The target was a putative excinuclease ABC C subunit from Vibrio, or possibly one domain of it.

Target sequence: MIKSNPWFVYLIRDKNSSLYCGVTDHMIRRFRQHQSGKGAKFLRGKAPLTLEWLYVADSKSTAMKLEYKIKRLSKSQKERMILTQRLPTSLEILPALP

The starting design was a 90-residue minibinder: MPPPPLTRAEVERILDEVMEELADPEVIYEVLLLKAEDGIHVYIFLSAADDPDGDTFVYKIDTRDYDSQDAFRREARRALRELRRAFRAR

In silico complex, binder last:
Amino acid sequence: MIKSNPWFVYLIRDKNSSLYCGVTDHMIRRFRQHQSGKGAKFLRGKAPLTLEWLYVADSKSTAMKLEYKIKRLSKSQKERMILTQRLPTSLEILPALP
Amino acid sequence: MPPPPLTRAEVERILDEVMEELADPEVIYEVLLLKAEDGIHVYIFLSAADDPDGDTFVYKIDTRDYDSQDAFRREARRALRELRRAFRAR
């Protein structure tokens, strides 16, 4: 299924195994920015970075709502998201890819 | 016995082959692979070669849905063809 100019919610793991949640409309460009130290302040100096989780949202509004909710999750809950590559059950009522 | 899951190496090799087969000087293909429980989530991105930061098209493939290398290869070809159609229609 094709999405044109979608919004992405993602989790990045840094060199210390800490997880960062972000939103972007250009995932490849944003990840390169993070890797090169030109992205989020939280991630600067913490390369190598790994993209661990990705969700294709159908709108900026949906992506931002998901980002807010995911940032409030515990590390253990984020690790479960990574293992399953799925949203938590409590968040499944939002429009989301399967 | 069910066939073994596609490996990351097999997925990467097939994608490289299909992207070379369907190369187009007007576009750039880029791929992200994320490990899932029993497969790989493949995200294929297409953008214009002369404006790679502009409009982007994305196609997702879950390798769990394909039980052979040939089945995955056929879907990868379909994905690239559909991405190119969307790009041309923009």

The site on the target took in the N-terminal stretch from Met1 to Phe8, His26 and the helix after it, the strand from Leu51 to Val56, and the segment from Ile82 to Arg86. The binder met it with three strands, their loops and its second helix. All structures, and all gains or losses in binding, were computed rather than measured.

## Round 1: positions 34, 57 and 86

Note on Leu34His, Phe57His and Ala86Glu: predicted binding went down sharply. In the binder's first strand, Leu34 had rested against target residues Leu51 to Leu54 and Gln85. Histidine hydrogen-bonded to the Leu51 backbone but lost Glu52 and Gln85. His57 in the third strand and Glu86 in the second helix both bonded to the target's Ser4, with His57 leaving Ile2. The new bonds probably failed to repay the lost nonpolar contact, and the starting design was kept.

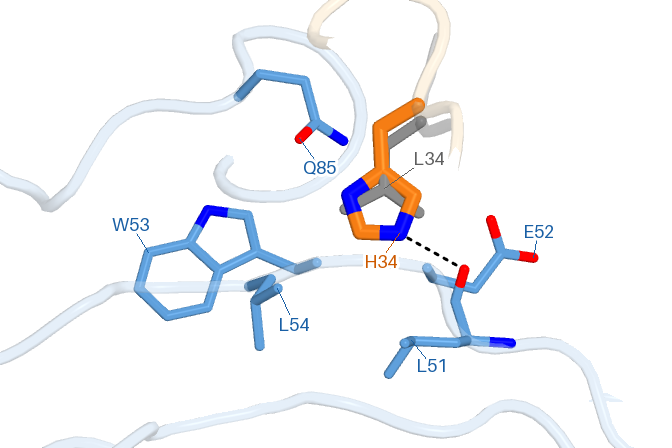
Leu34His beside target residues Leu51 to Leu54 and Gln85, with the old side chain gray, the new one orange and the target blue. The close-ups each come from a single predicted structure, whose polar contacts are dashed; the discussion ignores those that don't recur across predictions.

## Round 2: positions 19 and 34

On this prediction, Met19Arg and Leu34Val would leave binding about the same. Position 19, in the binder's first helix, lay off the interface. Valine kept the target's Leu51 and Glu52 but no longer reached Trp53, Leu54 or Gln85. A smaller nonpolar side chain thus seemed tolerable, though neither replacement was adopted.

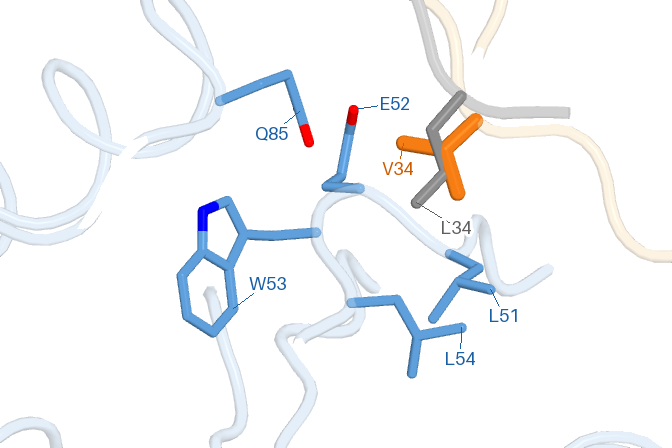
Leu34Val with target residues Leu51 to Leu54 and Gln85.

## Round 3: positions 32, 47 and 84

The bottom line on Leu32Met, Ser47Met and Arg84Val was improved predicted binding. In the binder's first strand, Met32 kept leucine's contacts with the target's Ile28 and Leu51 and added Met27 and Phe31. In the second strand, Met47 reached Ile28, where serine had made no lasting contact. Position 84, in the second helix, stayed clear of the target. Flexible methionines plausibly covered this nonpolar patch better, although no replacement was tested alone. All three entered the best design so far.

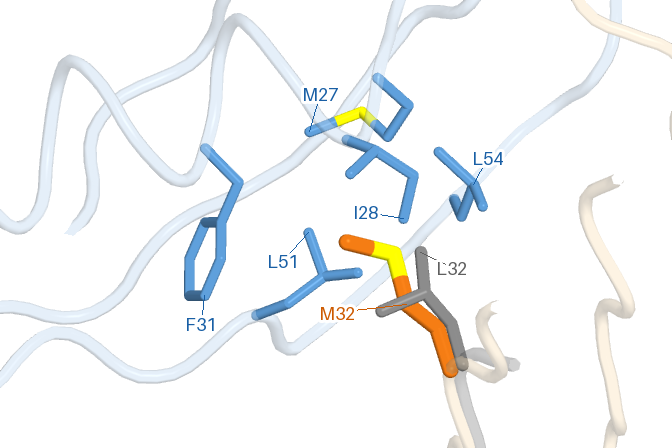
Leu32Met among target residues Met27, Ile28, Phe31, Leu51 and Leu54.

## Round 4: positions 34, 57 and 82

The Leu34Glu, Phe57Tyr and Glu82Ser form was predicted to grip the target far less tightly, and was dropped. Glu34 bonded to the target's Leu54 backbone but lost Leu51. Tyr57 touched the target's Ile2 as well as Ser4, and Ser82, in the binder's second helix, still met Ile2. The likeliest cost was a charge placed among nonpolar side chains, since a carboxylate gives up water reluctantly.

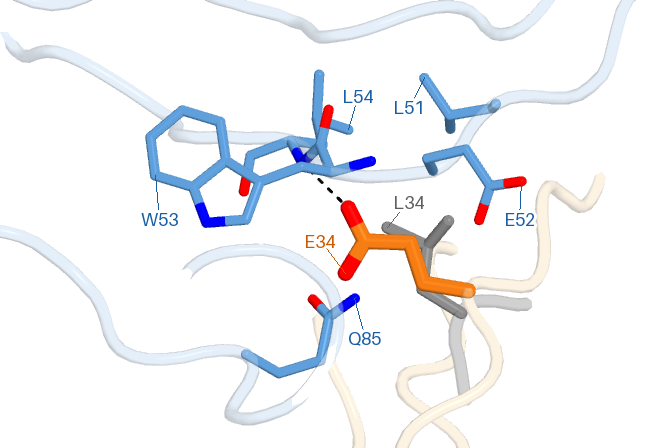
Leu34Glu against target residues Leu51 to Leu54 and Gln85.

## Round 5: positions 43 and 47

Note on Tyr43Leu and Met47Phe: predicted binding went down. In the binder's second strand, Tyr43 had covered the target's Leu54 and Val56 and hydrogen-bonded to the Leu54 backbone. Leucine kept only the side-chain contact with Leu54. Phe47 touched the target's His26 and Ile28, but binder residues Gly54 and Thr56 lost their hold on His26. Either the shorter reach at 43 or the rigid ring at 47 could have been responsible, and both were discarded.

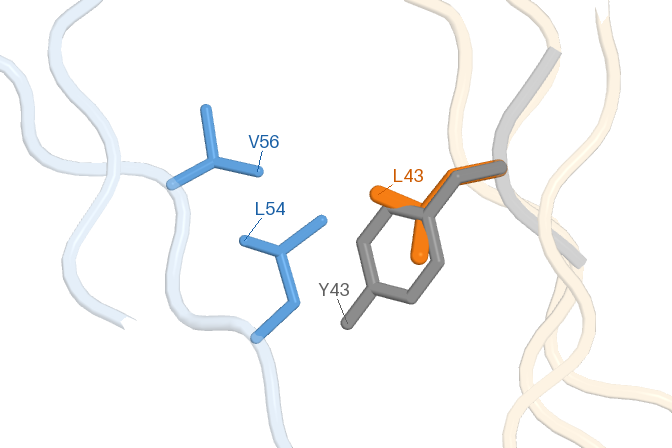
Tyr43Leu beside the target's Leu54 and Val56.

## Round 6: positions 30 and 83

On this prediction, Glu30Tyr and Leu83Glu would make binding much weaker. Tyr30, in the binder's first strand, touched the target's Ile28 as glutamate had. Glu83, in the second helix, still met the target's Ile2, but now set a charge against that hydrocarbon side chain, a plausible penalty. Elsewhere, the binder lost Phe31 and some hydrogen bonding to Asn5 on the target. The pair was not kept.

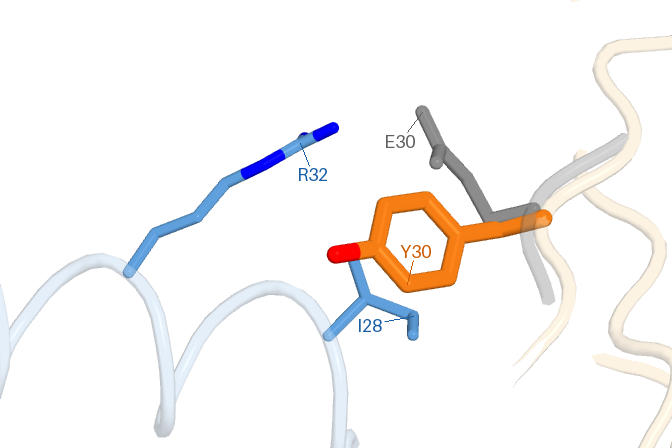
Glu30Tyr near the target's Ile28 and Arg32.

## Round 7: positions 34 and 59

The bottom line on Leu34Glu and Tyr59Phe was much poorer predicted binding, so neither was retained. Phe59, in the binder's third strand, preserved tyrosine's contacts with the target's Met1 and Ile2. Glu34 again bonded to the target's Leu54 backbone, this time losing both Leu51 and Glu52. A second large drop with a different partner strengthened the case against glutamate here.

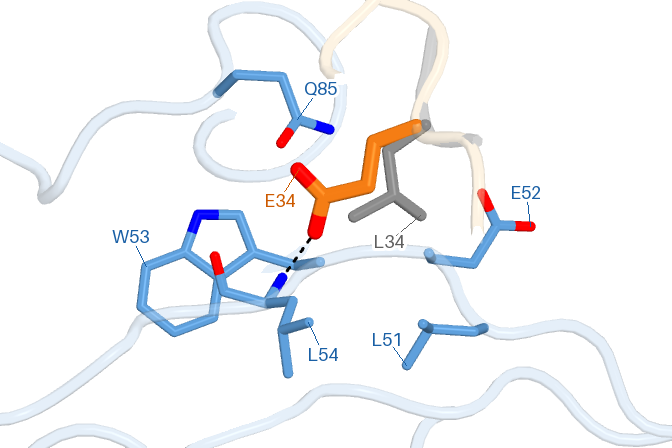
Leu34Glu alongside target residues Leu51 to Leu54 and Gln85.

## Round 8: positions 30 and 54

The Glu30Arg and Gly54Ala form was predicted to grip the target about as tightly. Arg30 still lay against the target's Ile28, suggesting that the sign of the charge mattered little. In the binder's loop before the third strand, Ala54 lost glycine's backbone bond to the target's His26, while neighbouring Asp53 gained a salt bridge to the target's Arg32. These shifts may have cancelled, and the best design so far stood.

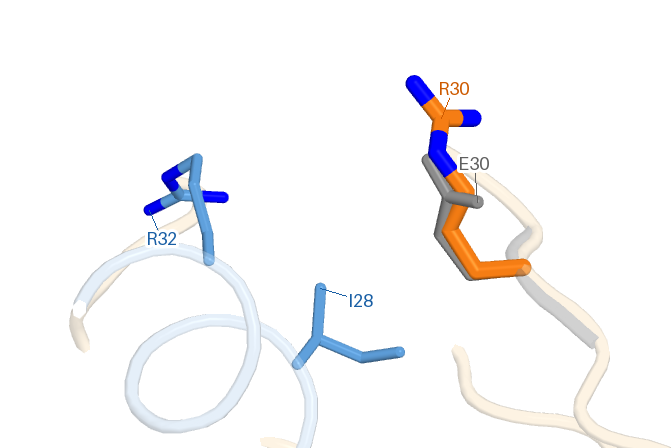
Glu30Arg with the target's Ile28 and Arg32.

## Round 9: positions 32, 36 and 43

Note on Met32His, Ala36Val and Tyr43Phe: predicted binding went down. His32 kept the target's Phe31 and Leu51 but lost Met27 and Ile28. Val36, in the binder's first strand, met the target's Gln85 as alanine had, and Phe43 kept tyrosine's ring contacts without its hydrogen bond. A polar histidine covering less of the nonpolar patch was a reasonable suspect. None was carried forward.

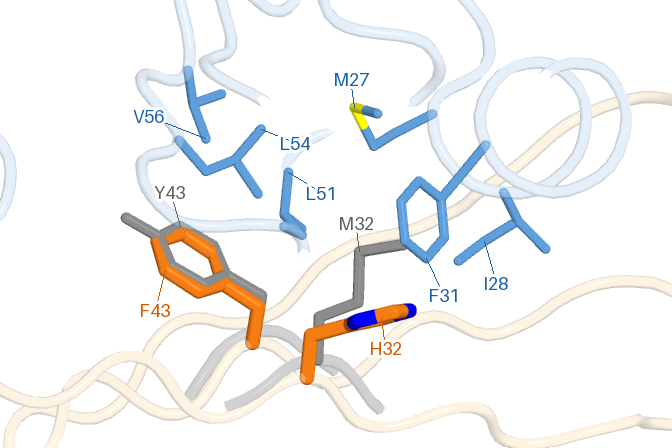
Met32His and Tyr43Phe with target residues Met27, Ile28, Phe31, Leu51, Leu54 and Val56.

## Round 10: positions 56 and 65

On this prediction, Thr56Leu and Asp65Asn would make binding stronger. Just before the binder's third strand, Leu56 preserved threonine's backbone bonds to the target's Asn5 and its contact with His26, and also reached Phe8. Loop position 65 had no lasting target contact with either side chain. Leucine meeting an aromatic ring was the more direct explanation, though removing a charge at 65 may have contributed. Both joined the best design so far.

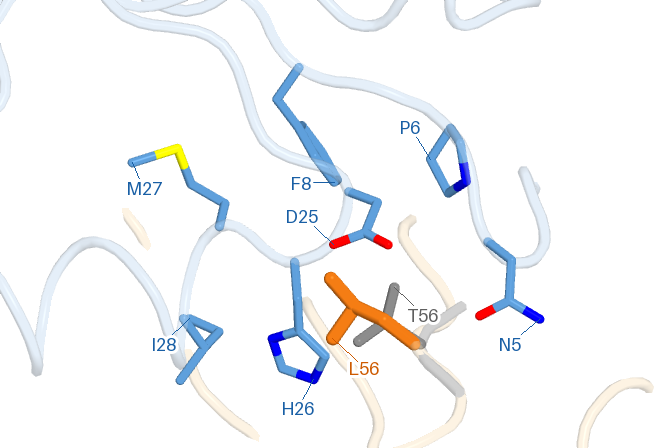
Thr56Leu among target residues including Asn5, Phe8 and His26.

## Round 11: positions 34 and 57

The bottom line on Leu34Arg and Phe57Glu was much poorer predicted binding. Arg34 bonded to the target's Leu51 backbone but left Trp53 and Leu54, while Glu57 bonded to the target's Ser4. The binder's Asp38 gained a salt bridge to the target's Arg86, and its Glu37 lost a backbone bond to the target's Leu83. Positive charge seemed to suit position 34 no better than negative, and the pair was rejected.

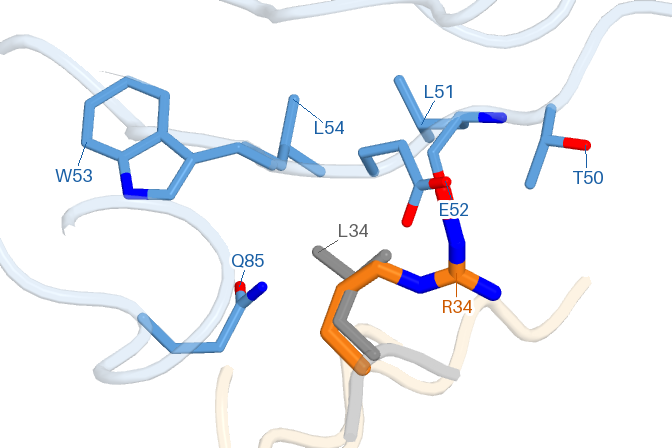
Leu34Arg beside target residues Thr50 to Leu54 and Gln85.

## Round 12: positions 34, 36 and 55

The Leu34Ile, Ala36Arg and Asp55Arg form was predicted to grip the target less tightly, and was set aside. Ile34 lost the target's Leu54 and Gln85. Arg36 bonded to the backbone of the target's Ile82 and Leu83, apparently displacing the binder's Glu37 from Leu83 and Thr84. Loop residue Arg55 only grazed the target's Asn5, to which aspartate had hydrogen-bonded. Any of these losses could have contributed.

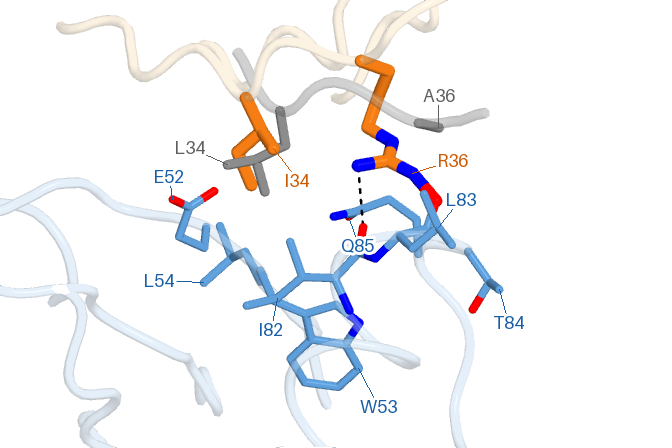
Leu34Ile and Ala36Arg with target residues Glu52 to Leu54 and Ile82 to Gln85.

## Round 13: positions 34, 43 and 87

Note on Leu34Ile, Tyr43Phe and Phe87Trp: predicted binding stayed put, and none was adopted. Ile34 covered target residues Leu51 to Leu54, losing only Gln85. Phe43 held the target's Leu54 and Val56 without a hydrogen bond, and position 87, in the binder's second helix, lay off the interface. Tyrosine's hydroxyl therefore looked dispensable, and the drops in rounds 9 and 12 more likely came from the other replacements.

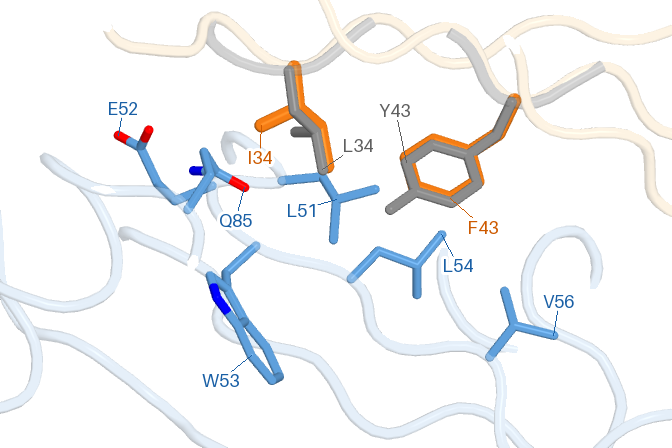
Leu34Ile and Tyr43Phe with target residues Leu51 to Leu54, Val56 and Gln85.

## Round 14: positions 35 and 82

On this prediction, Lys35Ser and Glu82Ser would make little difference to binding. At position 35 in the binder's first strand, both side chains merely brushed the target's Ile82 and Gln85. Ser82 largely withdrew from the target's Ile2. Both positions appeared peripheral, which also made Glu82Ser an unlikely cause of the drop in round 4. Neither was kept.

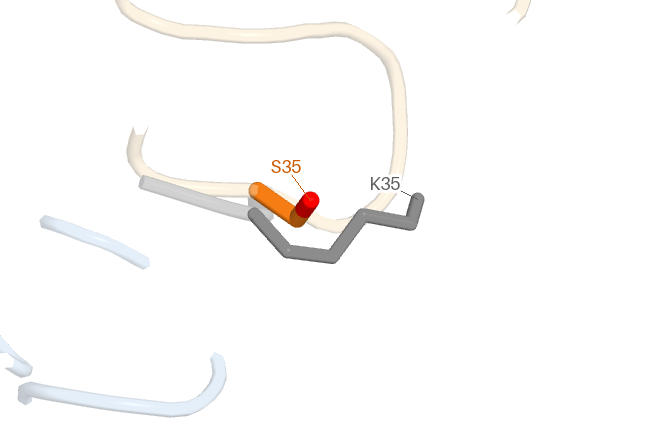
Lys35Ser, with no target residue near enough to be drawn.

## Round 15: positions 7, 50 and 56

The bottom line on Thr7Ser, Asp50Asn and Leu56Gln was poorer predicted binding. Binder loop positions 7 and 50 made no lasting target contact before or after. Gln56 kept the backbone bonds to the target's Asn5 and added hydrogen bonds to His26 and the Met27 backbone, but lost Phe8. Together with round 10, this suggested that nonpolar contact with Phe8 was worth more than extra polar bonds. Leucine stayed, and all three replacements were dropped.

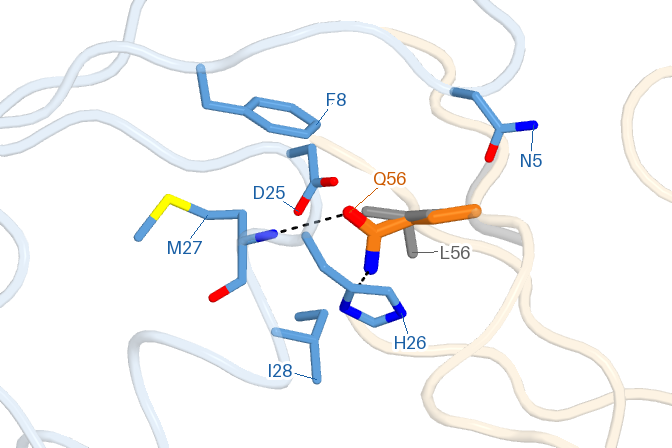
Leu56Gln among target residues including Asn5, Phe8, His26 and Met27.

## Round 16: positions 47, 53 and 86

The Met47Ile, Asp53Asn and Ala86Val form was predicted to grip the target about as tightly, and was not adopted. Ile47 only skimmed the target's His26 and Ile28, although the binder's Leu56 now reached Ile28. Loop residue Asn53 lost aspartate's salt bridge to the target's Arg32 and its backbone bond to Arg29. Val86 met the target's Ile2 as alanine had. The contacts did not explain why these losses cost so little.

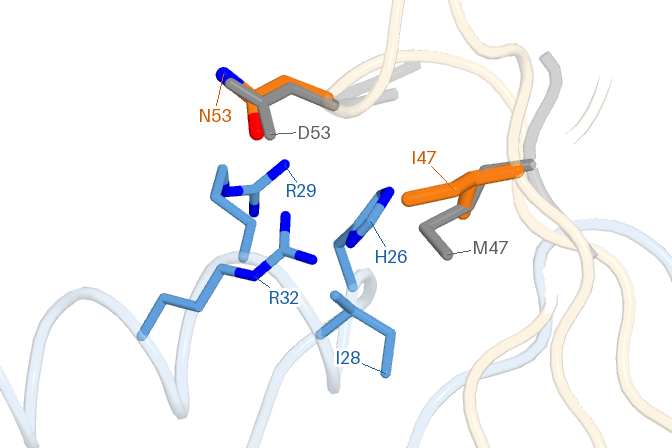
Asp53Asn and Met47Ile near the target's His26, Ile28, Arg29 and Arg32.

## Round 17: positions 4, 34 and 43

Note on Pro4Arg, Leu34Ile and Tyr43Phe: predicted binding stayed put. Position 4, in the binder's N-terminal loop, remained off the interface. Ile34 again covered target residues Leu51 to Leu54, and Phe43 covered Leu54 and Val56. This echoed round 13, with similar nonpolar side chains apparently sufficing. The best design so far was unchanged.

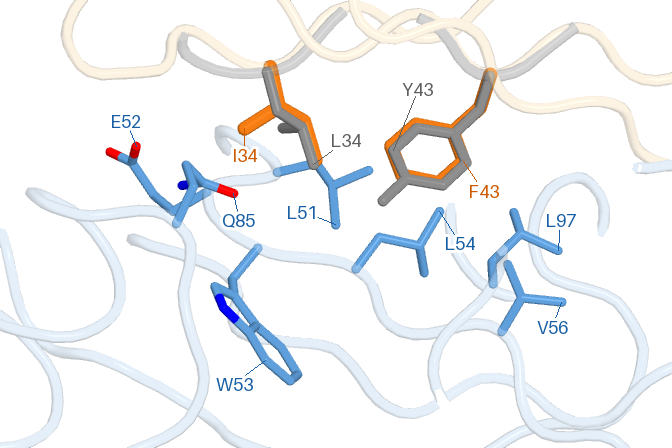
Leu34Ile and Tyr43Phe near target residues including Leu51 to Leu54, Val56 and Gln85.

## Round 18: positions 43 and 57

On this prediction, Tyr43Trp and Phe57Tyr would leave binding much the same. Trp43 lost tyrosine's hydrogen bond but still spanned the target's Leu54 and Val56, and Tyr57 rested on the target's Ser4 as phenylalanine had. Both positions seemed to accept another aromatic ring, which pointed further to Leu34Glu as the liability in round 4. Neither was retained.

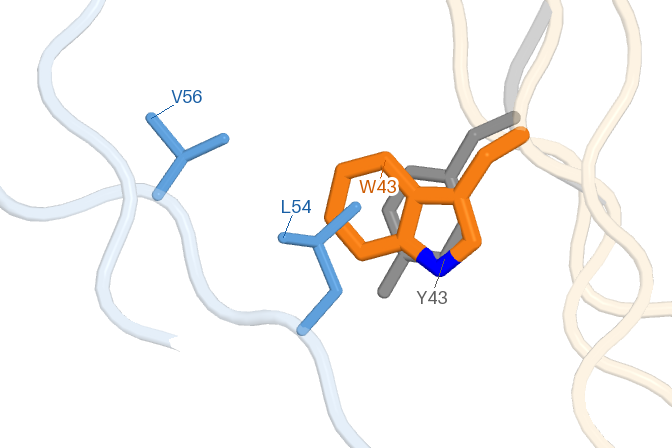
Tyr43Trp beside the target's Leu54 and Val56.

## The final design and what the target wants

The overall best design came from round 10. It carried Leu32Met, Ser47Met, Arg84Val, Thr56Leu and Asp65Asn, had a confidently modelled interface, and was predicted to bind far better than the starting design.

Final sequence: MPPPPLTRAEVERILDEVMEELADPEVIYEVMLLKAEDGIHVYIFLMAADDPDGDLFVYKIDTRNYDSQDAFRREARRALRELVRAFRAR

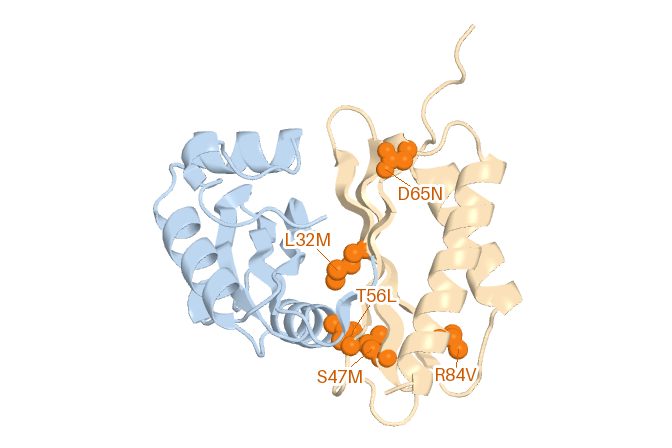
The whole final complex, with the target pale blue, the binder pale orange and the side chains that differed from the start as orange spheres.

The predictions favored nonpolar coverage at the heart of the site. Binder position 34 suited leucine, isoleucine or valine against the target's Leu51 strand. Methionine at 32, with Phe45 and Met47, covered the patch around the target's Met27 and Ile28, though isoleucine was tolerated at 47. Position 43 suited an aromatic ring over the target's Leu54 and Val56. Leucine at 56 reached the target's Phe8, while the backbone at 56 and 58 paired with the target's Asn5 and Lys3.

The predictions most clearly disfavored histidine or a charged side chain at binder position 34. With less certainty, since replacements came in groups, they also argued against histidine at 32, glutamine at 56 and glutamate at 83. Designs that traded nonpolar contact at 34 or 56 for new hydrogen bonds were consistently predicted to bind less well.